Q: Which surface of the target does this binder cover?

A: It covers an exposed strand and neighbouring loops of a dihydroneopterin aldolase/epimerase domain-containing protein from Betaproteobacteria. All structures and binding outcomes here are computed predictions, not laboratory measurements.

Q: The target sequence is: MIQNDCCGASTERLKMRTESYTGIELHALIGVFEWEREALRPLIFDIHLTAPVSLQLSRRKIAVQLTEWLKPCRYHLLEALAEYLAQCMLREWPCSRVVIGIEKPGALGDLARVGVQIARSV

The 84-residue minibinder starts as: SNEITFSLKMKDENGNELELRVGFPEDPEGLTKAQKEKRKKIKKKLRKIKKEVEEEEKALKEGILSKKLVKKAKKALKEILENN

How do they meet?

A: The binder's second strand pairs with the backbone of target Arg113, Gly115 and Gln117, while its helices cover target Phe33, Leu108, Leu111 and Val114. Each design mutates the best binder so far, and the contact partners named are the target's.

Q: What happens with Glu17 to Phe and Ile80 to Arg?

A: Glu17 forms a salt bridge with Arg97 and contacts Ala119 and Arg120; Ile80, in the second helix, rests on Leu108. The design is predicted to bind worse, so the start stays. No reliable pose emerges, but losing a charge pair or putting charge against leucine could be responsible.

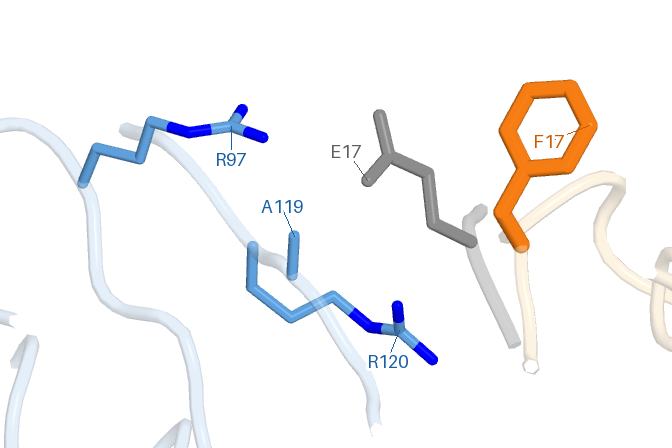
Glu17 to Phe near target Arg97, Ala119 and Arg120, with the old side chain gray, the new orange and target residues blue. Only one of the repeated predictions is pictured each time, with dashes for its possible hydrogen bonds; some don't hold up in repeat predictions, and the text doesn't count them.

Q: And Lys78 to Arg with Asn84 to Gln?

A: Lys78 grazes target Leu77, while terminal Asn84 touches Leu108 and hydrogen-bonds to Ala107's backbone. The predicted effect is positive, and both are kept. Arg78 settles against Leu77, perhaps helped by its broad, flat tip, while Gln84 retains only the Leu108 contact.

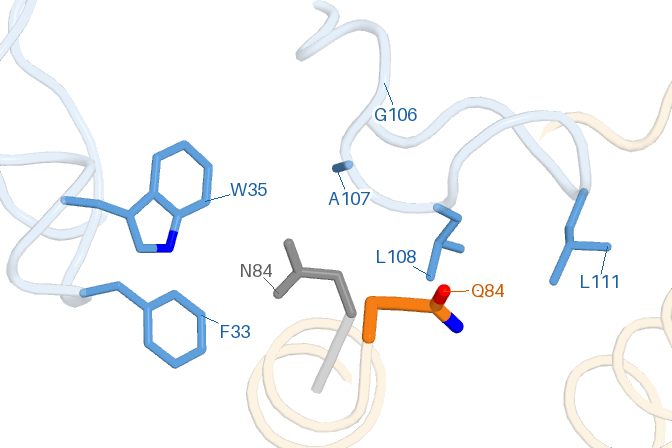
Asn84 to Gln near target Ala107 and Leu108.

Q: What about Leu18 to Thr and Glu19 to Ser, in the pairing strand?

A: Leu18 brushes Glu79, Gln117 and Ile118; Glu19 lies against Gln117, backbones paired. These mutations are predicted to destabilize the complex and are dropped. With the pose uncertain, contacts cannot explain why.

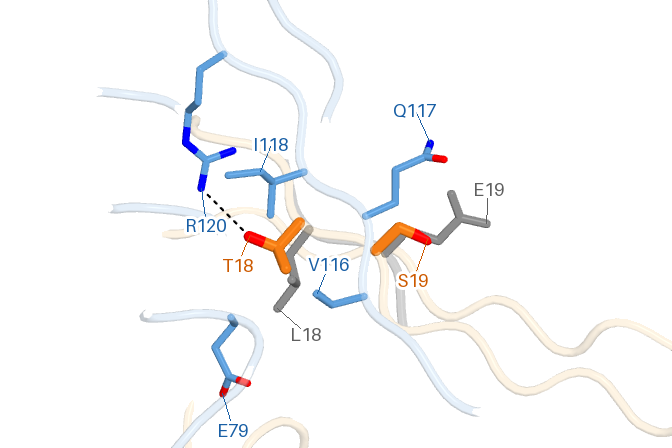
Leu18 to Thr and Glu19 to Ser near target Gln117 and Ile118.

Q: Leu20 to Pro with Leu81 to Met?

A: Leu20 skims Gly115 and Val116, and Leu81 sits on Val114. This design is predicted to bind far worse, with no dependable pose. Proline lacks a backbone NH and probably disrupts the strand, though methionine may contribute.

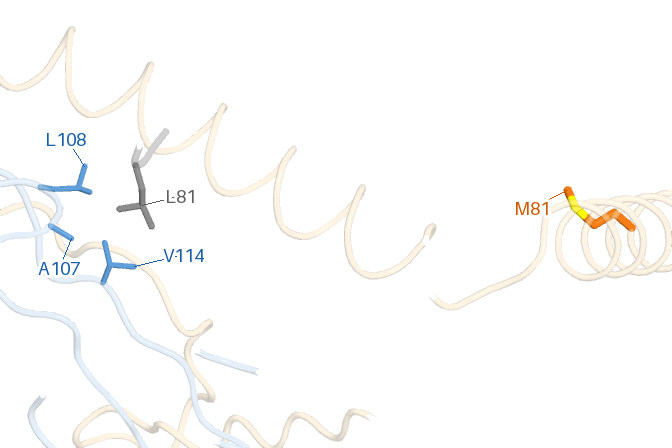
Leu81 to Met near target Leu108 and Val114, overlaid on the earlier pose.

Q: Suppose Glu19 to Ser comes with Val22 to Asn?

A: Glu19 pairs with Gln117, and Val22 lightly touches Ala112 through Val114. The predicted effect is strongly negative, and the binder's placement is unclear. Polar asparagine may suit this strand less well than nonpolar, branched valine.

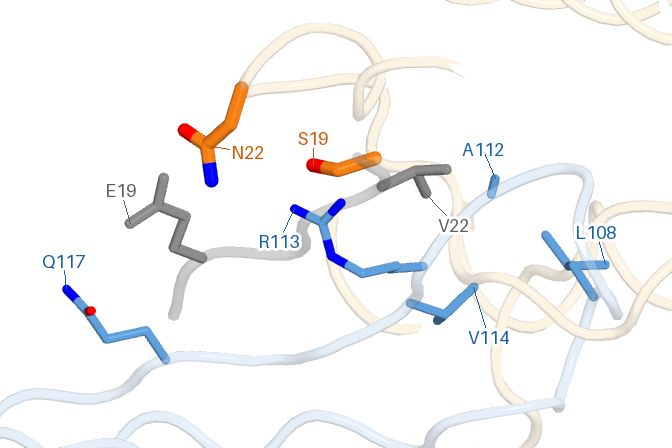
Glu19 to Ser and Val22 to Asn near target Gln117 and Val114, overlaid on the earlier pose.

Q: And Glu19 to Ser with Gln35 to Lys, Leu77 to Met and Glu82 to Ser?

A: Besides Glu19's pairing, Gln35 in the first helix meets Leu111, binder Leu77 grazes Val114, and Glu82 covers Val32 and Phe33. The set is predicted to stabilize the complex and carries forward. Ser19 keeps the backbone bond, Met77 still grazes Val114, and Ser82 retains Phe33. Lys35 adds a salt bridge to Asp110, one plausible source of the gain.

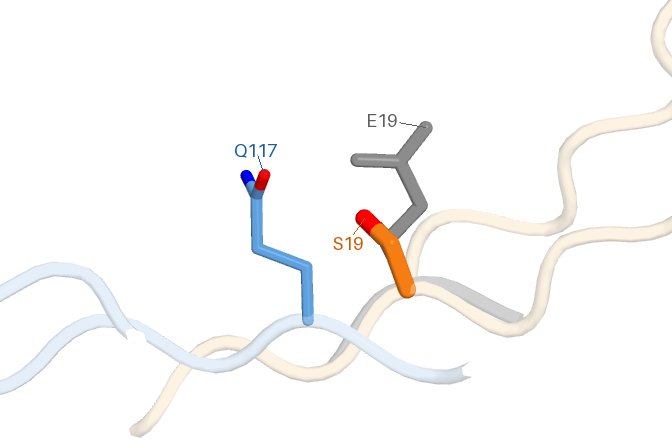
Glu19 to Ser beside target Gln117.

Q: What do Glu3 to Gln and Lys35 to Arg do?

A: Glu3 and Lys35 form salt bridges with Arg113 and Asp110, respectively. The design is predicted to bind worse and is set aside. Arg35 preserves its bridge, but neutral Gln3 hardly reaches Arg113, which may explain the loss.

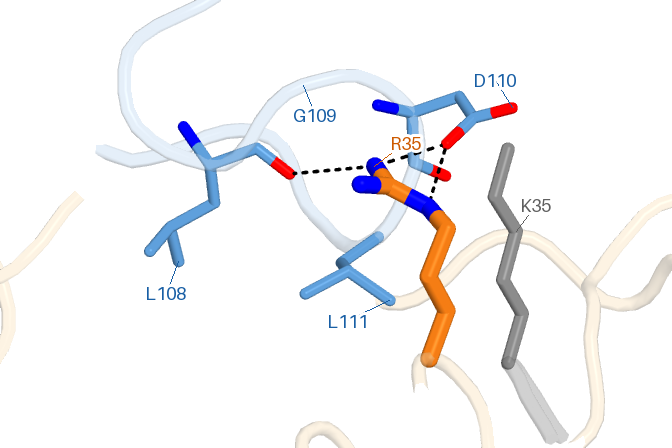
Lys35 to Arg near target Asp110 and Leu111.

Q: How about Glu3 to Tyr, Phe24 to Leu, Leu31 to Gln and Arg39 to Ala?

A: The original residues contact Arg113, Ala112, Asp110 and, faintly, Leu111, in that order. Together the mutations are predicted to destabilize the complex greatly. No pose is trustworthy, but they may strip support from that whole target segment.

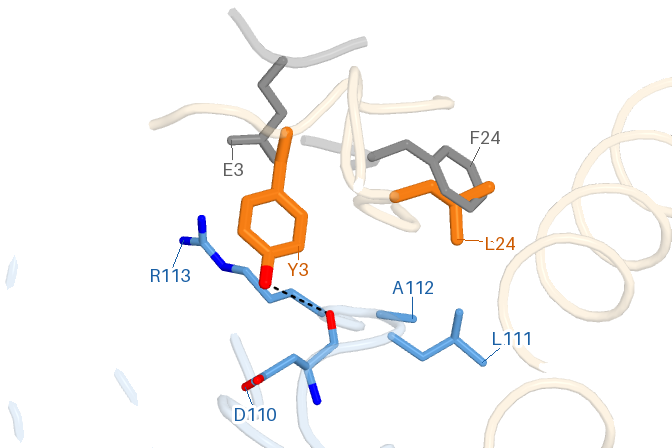
Glu3 to Tyr and Phe24 to Leu near target Ala112 and Arg113.

Q: Gly23 to Glu, Leu60 to Ser and Ser82 to His?

A: Gly23 pairs with Arg113's backbone, Leu60 has no lasting contact, and Ser82 touches Phe33. Predicted to bind better, this becomes the best design so far. Glu23 keeps the pairing and takes over Glu3's salt bridge to Arg113. His82 meets target Leu77 and hydrogen-bonds to Lys104. Either larger side chain could help by reaching new partners.

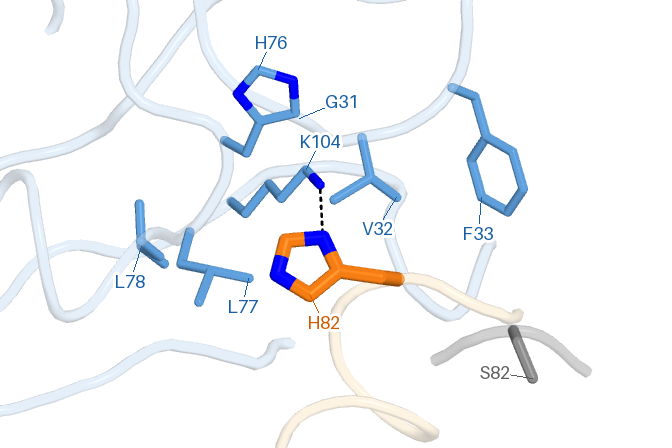
Ser82 to His near target Phe33, Leu77 and Lys104, with the old binder overlaid on the new pose.

Q: What about Leu18 to Thr with Pro25 to Asn?

A: Both make only glancing contacts, Leu18 around Ile118 and Pro25 around Leu111. The predicted effect is positive, and both stay. Thr18 rests on Ile118, while Asn25 bonds to the backbones of Asp110 and Leu111, probably extending the pairing now that proline is gone. Thr18 and Ser19, unfavorable together earlier, are both present, so context seems to matter.

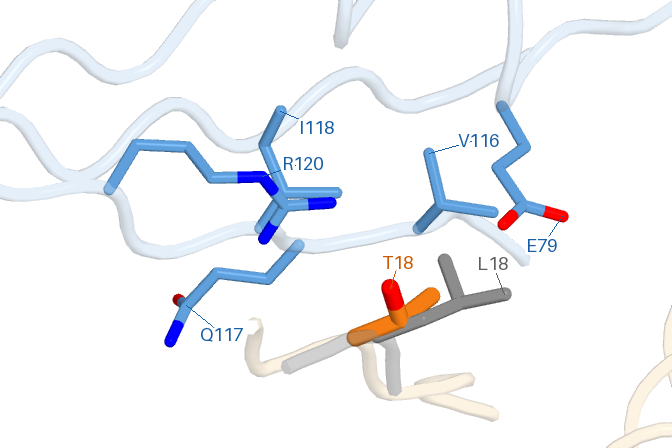
Leu18 to Thr near target Val116 and Ile118.

Q: And Asn16 to Leu with Ala73 to Phe?

A: Asn16 lies against Arg120; Ala73 has no steady partner. The pair is predicted to stabilize the complex and is retained. Leu16 still meets Arg120 and Phe73 stays off the target, but binder Val22 gains contact with Val114, and Ile80 with Leu108 and Val114. The benefit may be indirect.

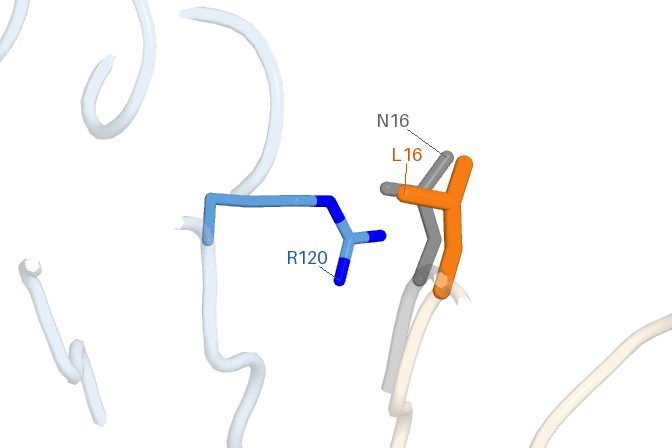
Asn16 to Leu beside target Arg120.

Q: Leu31 to Val and Arg78 to Leu?

A: Leu31 now touches Leu111, while Arg78 contacts target Leu77 and forms a salt bridge with Glu79. The predicted effect is roughly neutral, so neither is kept. Those contacts weaken or vanish, which leaves the unchanged outcome unexplained.

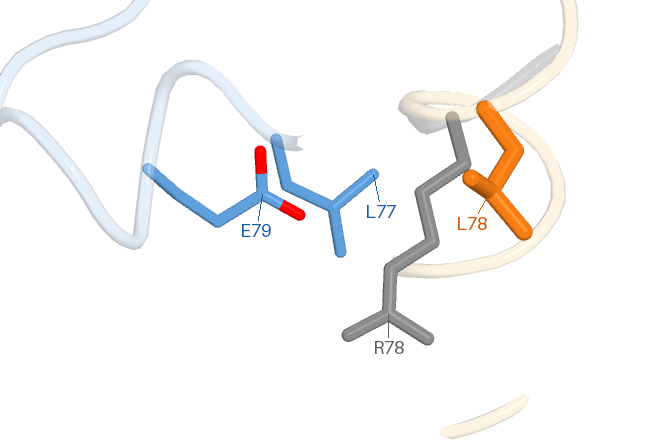
Arg78 to Leu near target Leu77 and Glu79.

Q: What if Glu17 to Trp accompanies Arg78 to Glu?

A: Glu17's backbone bonds to Ala119 and Arg120, and Arg78 pairs with Glu79. This design is predicted to bind far worse. Trp17 loses the Ala119 bond, and Glu78 still touches target Leu77 but loses the bridge. Since the previous design tolerates losing that bridge, repulsion from Glu79 or tryptophan's bulk seems a likelier cause.

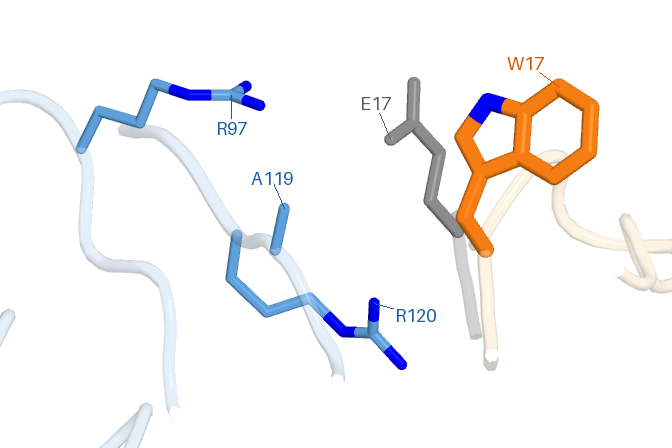
Glu17 to Trp near target Arg97, Ala119 and Arg120.

Q: Val22 to Thr, Ile80 to Asn and Asn83 to Ala?

A: Val22 and Ile80 share Val114, Ile80 also covers Leu108, and Asn83 brushes Phe33. The predicted effect is strongly negative, with no reliable pose. Polar replacements probably suit this hydrophobic patch poorly.

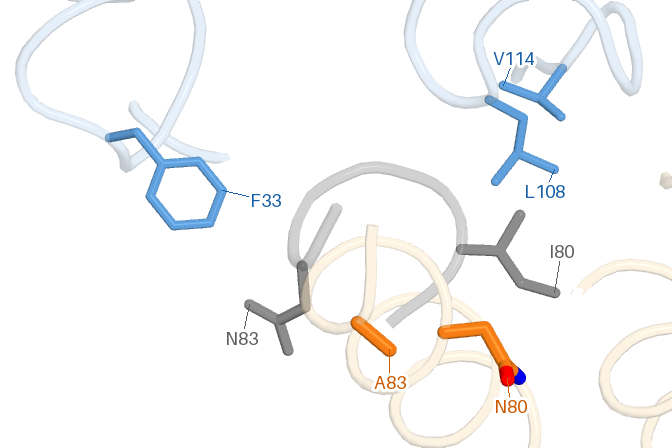
Ile80 to Asn and Asn83 to Ala near target Phe33, Leu108 and Val114, overlaid on the earlier pose.

Q: How do Leu16 to Glu and Phe24 to Arg fare?

A: Leu16 rests on Arg120 and Phe24 on Ala112, at opposite ends of the strand. The mutations are predicted to destabilize the complex severely. The pose is unresolved, but replacing the aromatic ring with a charge may outweigh any attraction between Glu16 and Arg120.

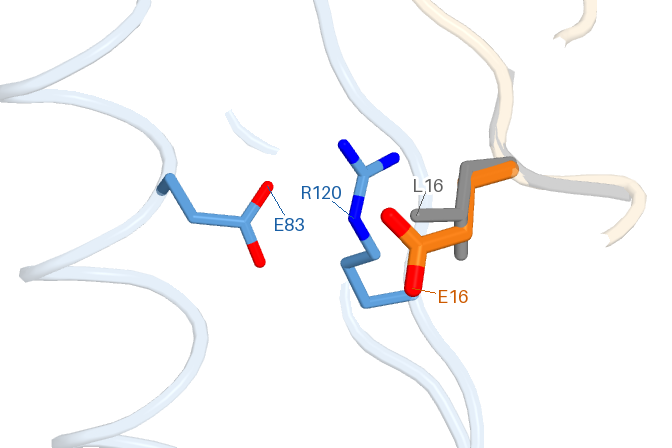
Leu16 to Glu near target Glu83 and Arg120.

Q: And Ile4 to Asn with Lys43 to Met?

A: Neither original residue consistently touches the target. Predicted binding is about unchanged, and neither mutation is adopted. The replacements also stay clear, which probably explains it.

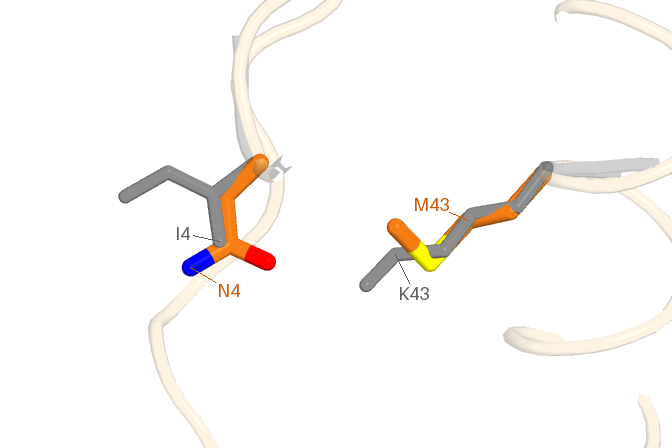
Ile4 to Asn and Lys43 to Met, with no target residue close enough to draw.

Q: What about Ser19 to Asp, Arg21 to Lys, Arg39 to Pro and Met77 to Leu?

A: Ser19 and Arg21 pair with Gln117 and Gly115, Arg39 skims Leu111, and Met77 meets Glu79. The design is predicted to bind far worse and has no clear pose. Proline may break the first helix, though no mutation is isolated.

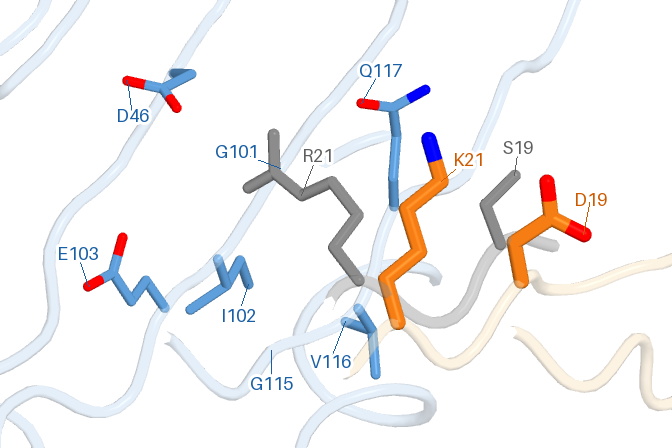
Ser19 to Asp and Arg21 to Lys near target Gly115 and Gln117.

Q: Which design is best overall?

A: The one that adds Leu16 and Phe73, predicted to bind far better than the start. It also carries Thr18, Ser19, Glu23, Asn25, Lys35, Ser60, Met77, Arg78, His82 and Gln84. Its sequence is: SNEITFSLKMKDENGLETSLRVEFNEDPEGLTKAKKEKRKKIKKKLRKIKKEVEEEEKASKEGILSKKLVKKFKKAMREILHNQ

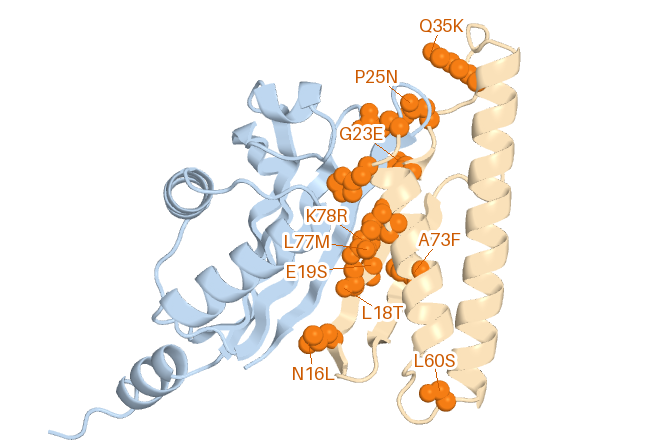
The final complex, with the target pale blue, the binder pale orange and mutated side chains as orange spheres.

Q: What does this target want from a binder?

A: The predictions favor backbone pairing along binder positions 17 to 25, ending in asparagine at the target loop. They favor nonpolar Val22, Phe24, Ile80 and Leu81 over target Leu108, Ala112 and Val114. Around that patch, they favor an acid for target Arg113 (Glu23), a base for Asp110 (Lys35) and a hydrogen-bond partner for Lys104 (His82).

Because mutations come in groups, individual roles remain inferences. Still, the predictions argue against proline within the pairing strand or first helix, bulky aromatics at 17, polar residues at 22, 24 or 80, and an acid at 78 facing target Glu79.